Scientist: The target is a conserved domain protein from Pseudomonas: MTSQNKNWIVRDDRASDVNTLTVAGVVPTTASNTFPMLTVSNTQGGTGQLVLNLTYKTEDYGLQVMGEAQVIYTQPSDPTITSVWIYQDNKLLVGIDDITVIH

The starting binder is a nanobody, numbered sequentially along its chain: EVQLVESGGGLVQPGGSLRLSCAASGFPFFIYFMSWVRQAPGKGLEWIGRINLFGDTLYNPSLKSLVTISRDNSKNTLYLQMNSLRAEDTATYYCARFRLYYPLGYYDDLGGLDYWGQGTTVTVSS

A model of the two together, with the target as the first chain:
Amino acid sequence: MTSQNKNWIVRDDRASDVNTLTVAGVVPTTASNTFPMLTVSNTQGGTGQLVLNLTYKTEDYGLQVMGEAQVIYTQPSDPTITSVWIYQDNKLLVGIDDITVIH
Amino acid sequence: EVQLVESGGGLVQPGGSLRLSCAASGFPFFIYFMSWVRQAPGKGLEWIGRINLFGDTLYNPSLKSLVTISRDNSKNTLYLQMNSLRAEDTATYYCARFRLYYPLGYYDDLGGLDYWGQGTTVTVSS
């Protein structure tokens, strides 16, 4: 995968008072009631890979307007994770191996 | 506690330029969409523009020739660059953040802003 992950960032903040790995992205939306979500995939990745699925949840009411929203996944900091792989509809959306580490 | 602190306001001559800063603390700035809003004396709020996590911007069409919004996530700071200032740009300028997961359309929207700074005042006077 190319290193050009313009709409995605992975930050692993290993400071003891934070201790959080964050995966964040900006994704398109087609309605004001459609919200992106990232969840851990039940498909095991390779060594050091965190595998996530991007899905959208639609609430009961909204406007049909084009836009964008952030999508965020967090877990405790994990120095064994060296890359993040995000799928949508069983197709690879993006691979991220430039994790920003904060101490 | 969430804090947004604007700075850089003051008196500027017509035609001049000014850069406002907004220092953010108490939250993970890098994951939030951010906005600048202004209020001229005796007037309502006017949306200036917004910026997503990665620096992509949308501006009020009536202001886009005057303003540039940028951010430095390593410094937790939002910026507003203003050029070719006129008397009508005299206002209090506010930094504000959007609540997480608020879907933003390609239009001005103040409805998702959950925290506002105290503002910094810009006076454009000849």

Where do they meet?

Colleague: Mostly along the target's strands. The binder's CDR1 and CDR2 loops cover a patch including target Ile9, Val26 and Ile72, while CDR3 hydrogen-bonds through its backbone to target Met66, Glu68 and Gln70. All structures and outcomes here are computed, not measured.

Scientist: Tell me whether swapping tyrosine 101 to glycine, leucine 104 to isoleucine and aspartate 109 to serine gains or loses predicted affinity.

Colleague: It gains, and this CDR3 mutant becomes the current lead. Gly101 gives up packing on target Ile72 but still bonds to Gln70, Ile104 keeps the backbone bond to target Glu68, and position 109 has no lasting contact. Binder Arg50 gains a salt bridge to target Glu68. No single swap can take the credit.

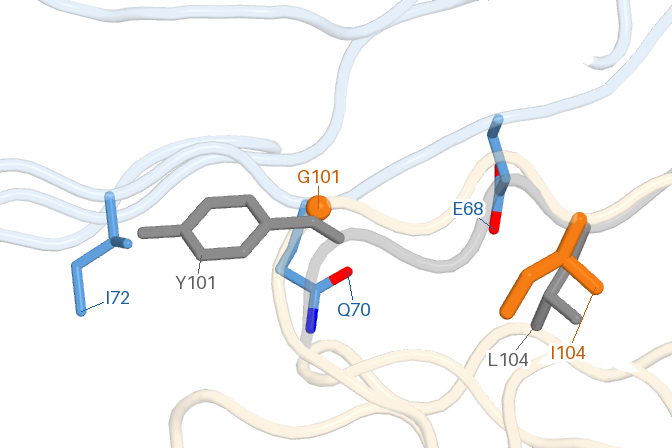
Tyrosine 101 to glycine and leucine 104 to isoleucine, old side chains gray and new orange, with target Glu68, Gln70 and Ile72 blue. Throughout, dashed lines are the polar contacts of just the one model drawn; the discussion ignores those that don't recur across predictions.

Scientist: How does proline 103 to tyrosine compare with the current lead?

Colleague: It is predicted to fall short. Proline rests against target Thr29, Ser32 and Phe35. Tyrosine keeps only Ser32 of these, reaching toward target Val65, Met66 and Gly67, and binder Gly101 loses its hydrogen bond. The larger ring may displace the loop.

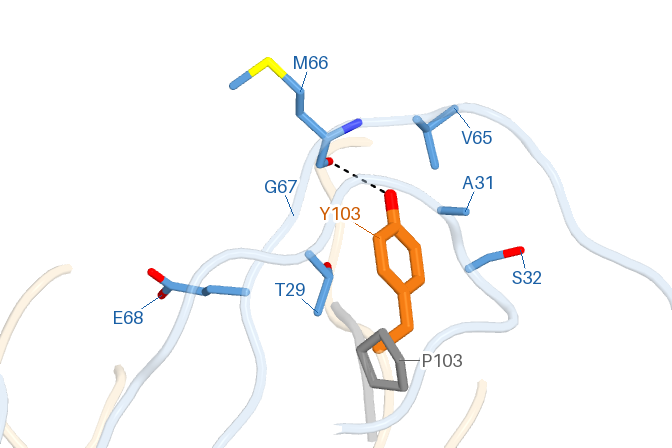
Proline 103 to tyrosine, with target Thr29, Ser32 and Met66.

Scientist: Is it correct that changing isoleucine 104 to leucine beats the current lead?

Colleague: No, predicted binding is on par. Both residues pair backbones with target Glu68, which probably explains the tolerance, although binder Arg50 loses its salt bridge. Isoleucine stays.

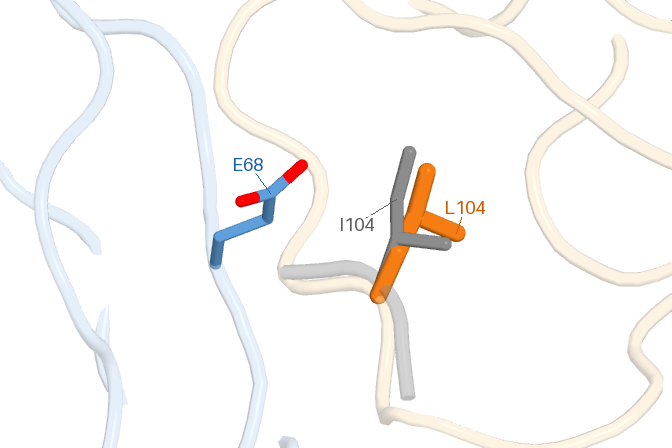
Isoleucine 104 to leucine, with target Glu68.

Scientist: Does leucine 100 to isoleucine gain or lose predicted affinity?

Colleague: Neither, so leucine stays. These equally sized side chains both lie against target Gln70, and an added backbone pairing by binder Gly101 brings no evident benefit.

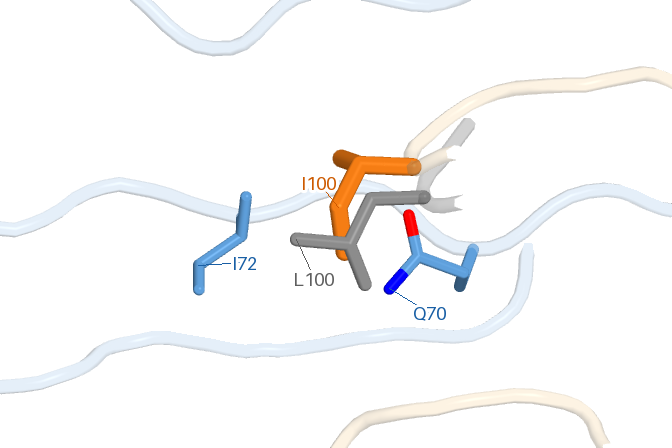
Leucine 100 to isoleucine, with target Gln70 and Ile72.

Scientist: How does a mutant with asparagine 52 to aspartate, isoleucine 104 to glycine and glycine 105 to proline compare?

Colleague: It trails the current lead in the predictions. In CDR2, Asn52's hydrogen bond to target Glu68 gives way to neighboring negative charges. Gly104 keeps the backbone bond but may loosen the loop, while Pro105, like glycine, only grazes the target. This mutant cannot separate those effects.

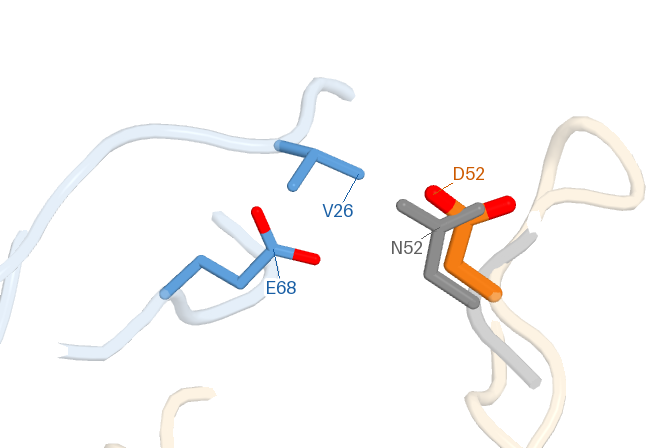
Asparagine 52 to aspartate, with target Val26 and Glu68.

Scientist: Does phenylalanine 30 to tyrosine outperform the current lead?

Colleague: No, modelled binding is comparable, and phenylalanine stays. Either ring at this CDR1 position sits on target Ile9 and Arg11, and the added hydroxyl finds no bonding partner there.

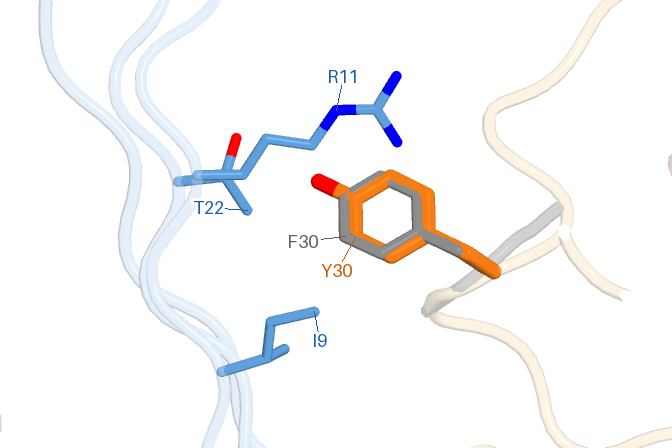
Phenylalanine 30 to tyrosine, with target Ile9, Arg11 and Thr22.

Scientist: Tell me how predicted affinity moves with phenylalanine 33 to arginine, leucine 100 to isoleucine and tyrosine 102 to serine.

Colleague: It drops sharply. Phe33 in CDR1 spans target Val26, Glu68, Ala69 and Gln70; arginine adds hydrogen bonds but abandons Val26. Ile100 still meets target Gln70 and is tolerated alone, and position 102 makes only glancing contact either way. I suspect the missing Phe33 ring, though Ser102 could contribute.

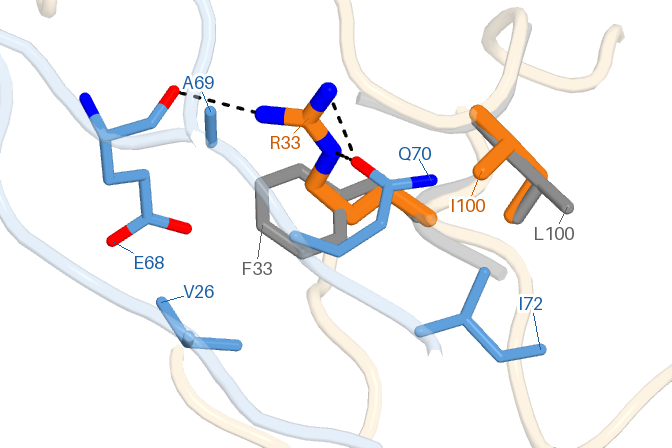
Phenylalanine 33 to arginine and leucine 100 to isoleucine, with target Val26, Glu68 and Gln70.

Scientist: How do phenylalanine 33 to leucine, glycine 101 to alanine and glycine 105 to asparagine compare with the current lead?

Colleague: Together they are predicted to fall far short. Ala101 pairs backbones with target Gln70 and Asn105 reaches target Val65, but Leu33 scarcely reaches the surface that phenylalanine covers. Hydrophobicity without a broad ring may be insufficient there.

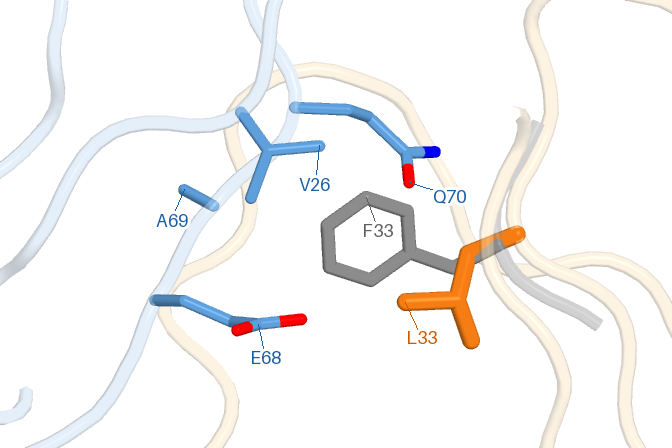
Phenylalanine 33 to leucine, with target Val26, Glu68, Ala69 and Gln70.

Scientist: Is it correct that combining phenylalanine 33 to asparagine, phenylalanine 54 to tyrosine and leucine 100 to histidine improves predicted binding?

Colleague: No, it underperforms. Asn33 retains only target Gln70. Tyr54 bonds to the backbone of target Lys6 and Val26 but leaves Ile9, and His100 adds target Ile72. The new contacts apparently cannot replace the lost packing, though Phe33 is again not changed alone.

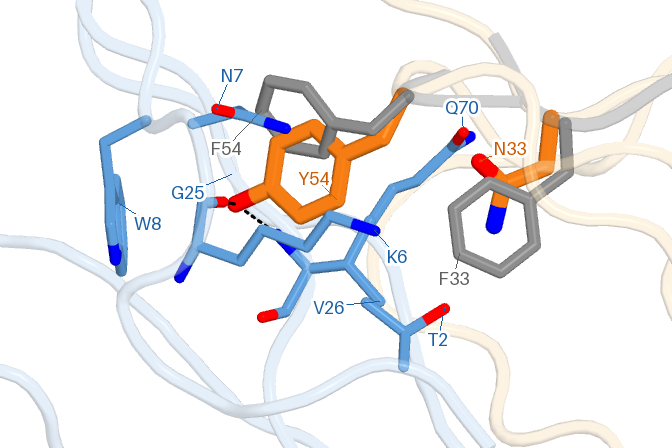
Phenylalanine 54 to tyrosine and phenylalanine 33 to asparagine, with target Lys6, Trp8, Val26 and Gln70.

Scientist: Does proline 103 to glutamine gain or lose?

Colleague: It loses predicted affinity. Glutamine hydrogen-bonds to target Thr29 and the backbone of Ala31 and Ser32, yet, like tyrosine, forfeits target Phe35. That contact, or proline's rigidity, seems worth more.

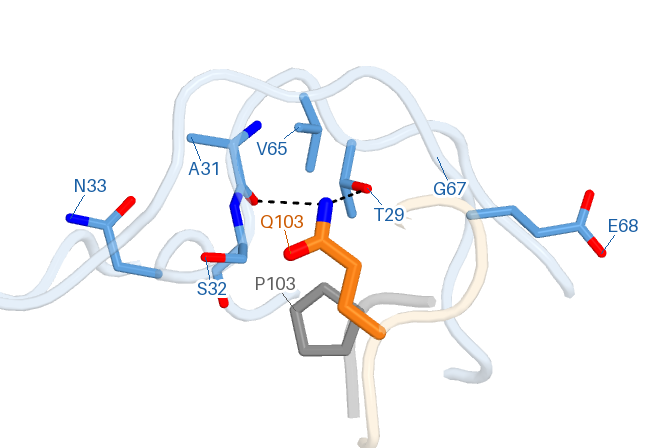
Proline 103 to glutamine, with target Thr29, Ala31 and Ser32.

Scientist: I would like to know how glycine 101 to methionine compares.

Colleague: It is predicted to outperform the current lead, and replaces it. Methionine lies against target Val71 and Ile72 and adds backbone pairing with Gln70. Binder Tyr102 gains target Phe35, though the Arg50 salt bridge goes. A flexible, nonpolar chain plausibly suits this hydrophobic stretch of strand, which glycine leaves uncovered.

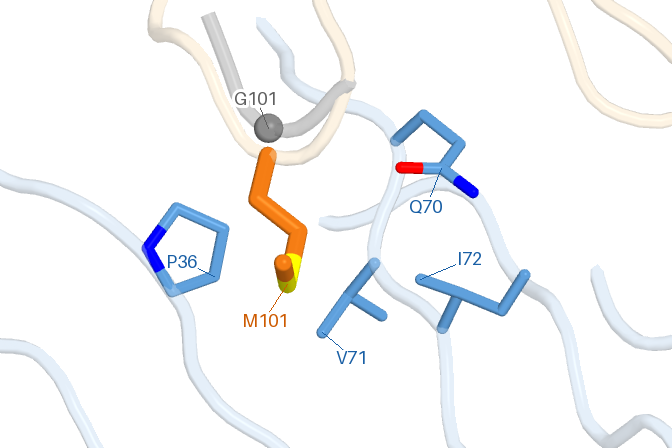
Glycine 101 to methionine, with target Gln70, Val71 and Ile72.

Scientist: Does leucine 58 to alanine beat the current lead?

Colleague: No, they are level in the predictions, so leucine stays. Neither residue at this CDR2 position holds a contact with the target.

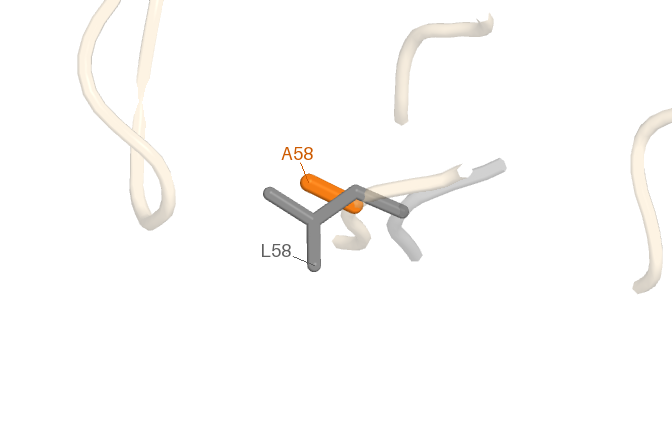
Leucine 58 to alanine, with no target residue near enough to draw.

Scientist: Tell me whether asparagine 52 to aspartate alone gains or loses predicted affinity.

Colleague: Neither, and asparagine stays. Binder positions 52 and 53 ease off target Val26, while Arg50 regains its bridge to target Glu68. Aspartate is tolerated here, so it need not explain the earlier triple mutant's loss.

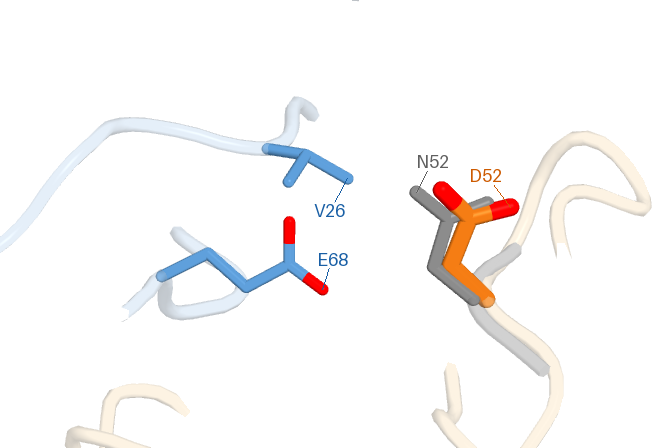
Asparagine 52 to aspartate, with target Val26 and Glu68.

Scientist: How does isoleucine 31 to valine compare?

Colleague: It closely matches the current lead in predicted binding and is not kept. Both reach target Ala24 and Ile72 from CDR1, so isoleucine's extra carbon appears dispensable.

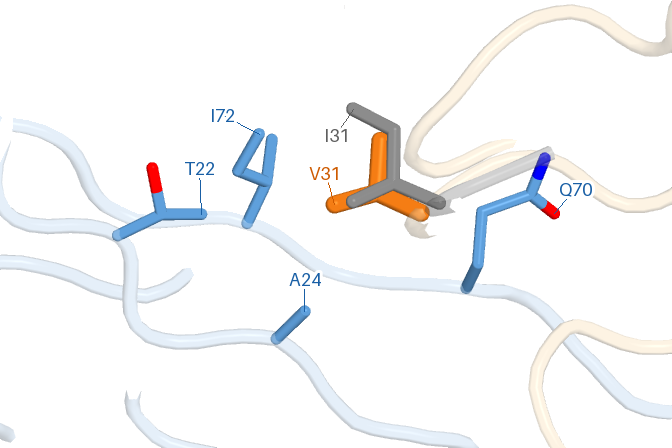
Isoleucine 31 to valine, with target Ala24 and Ile72.

Scientist: Is it correct that glycine 105 to proline alone outperforms the current lead?

Colleague: Yes, it is predicted to, and it is carried forward. Where glycine only brushes the target, proline settles on target Val65, and binder Arg50's salt bridge returns. Proline may also steady the backbone bonds on either side. That points suspicion at Gly104 in the earlier triple mutant, although the surrounding sequence differs.

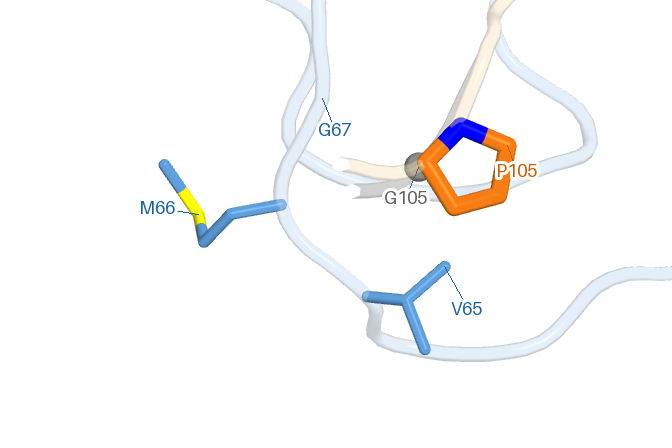
Glycine 105 to proline, with target Val65, Met66 and Gly67.

Scientist: Does leucine 53 to tyrosine gain or lose predicted affinity?

Colleague: It loses heavily. Leucine in CDR2 touches target Val26 and Gln70. Tyrosine leaves Gln70, reaches target Ile9 and bonds to the backbone from Ala24 to Val26, but binder Phe30, Phe33 and Asn52 each lose packing. Its bulk may unseat its neighbors, though the contacts hardly explain so large a drop.

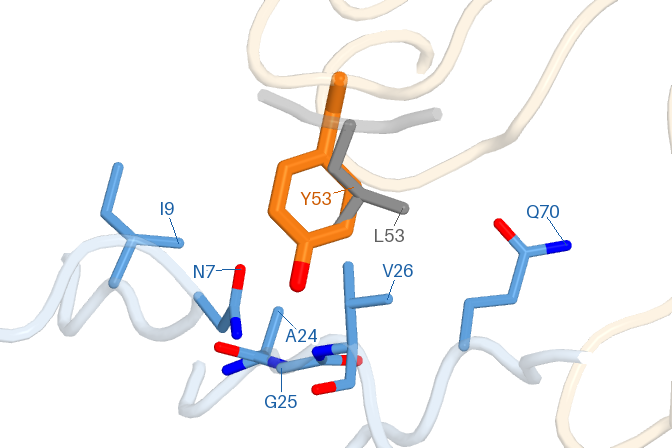
Leucine 53 to tyrosine, with target Ile9, Ala24, Gly25 and Val26.

Scientist: How does proline 105 to methionine compare with the current lead?

Colleague: It falls short in modelled binding. Methionine keeps target Val65 and adds Ala31 and Ser32, suggesting that proline's advantage lies in restraining the backbone more than in covering surface.

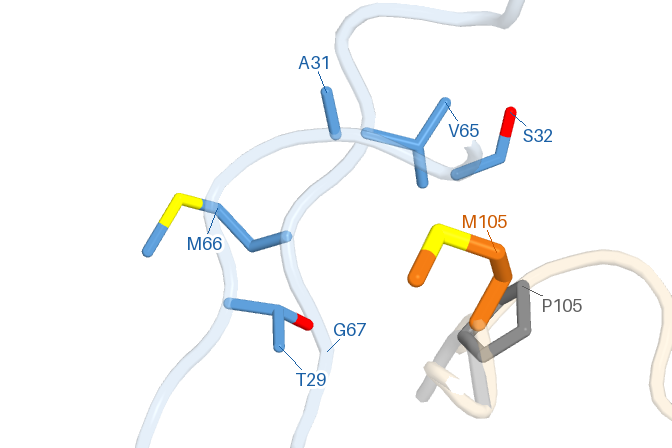
Proline 105 to methionine, with target Ala31, Ser32 and Val65.

Scientist: Which design is best overall?

Colleague: The one carrying tyrosine 101 to methionine, leucine 104 to isoleucine, glycine 105 to proline and aspartate 109 to serine: EVQLVESGGGLVQPGGSLRLSCAASGFPFFIYFMSWVRQAPGKGLEWIGRINLFGDTLYNPSLKSLVTISRDNSKNTLYLQMNSLRAEDTATYYCARFRLMYPIPYYDSLGGLDYWGQGTTVTVSS

It is predicted to bind far better than the start, with a confidently modelled interface.

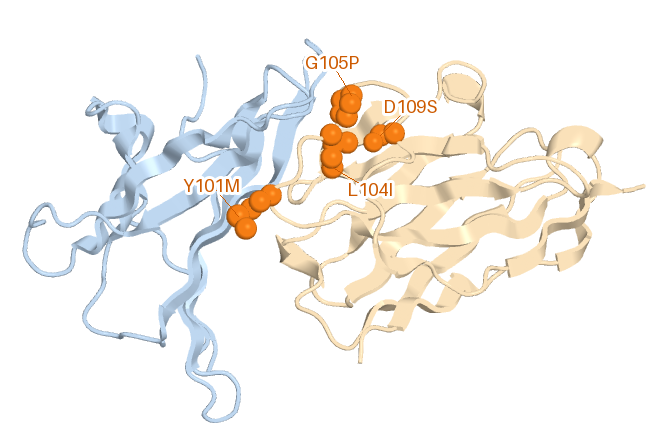
The final complex, target pale blue and binder pale orange, with side chains that differ from the start as orange spheres.

Scientist: What does this target want from a binder?

Colleague: The predictions favor a CDR3 whose backbone pairs with target Met66, Glu68 and Gln70. Within that loop they favor methionine at 101 over target Val71 and Ile72, proline at 103 against target Phe35, and proline at 105 beside target Val65. They also favor nonpolar packing around target Val26 from binder Phe33, Leu53 and Phe54, though the evidence for both phenylalanines comes from combined swaps.

Conservative swaps at binder positions 30, 31, 52, 100 and 104 make little predicted difference, as does trimming 58. The predictions argue against removing the ring at 33, putting tyrosine at 53 or replacing either proline, even when the replacement offers extra hydrogen bonds.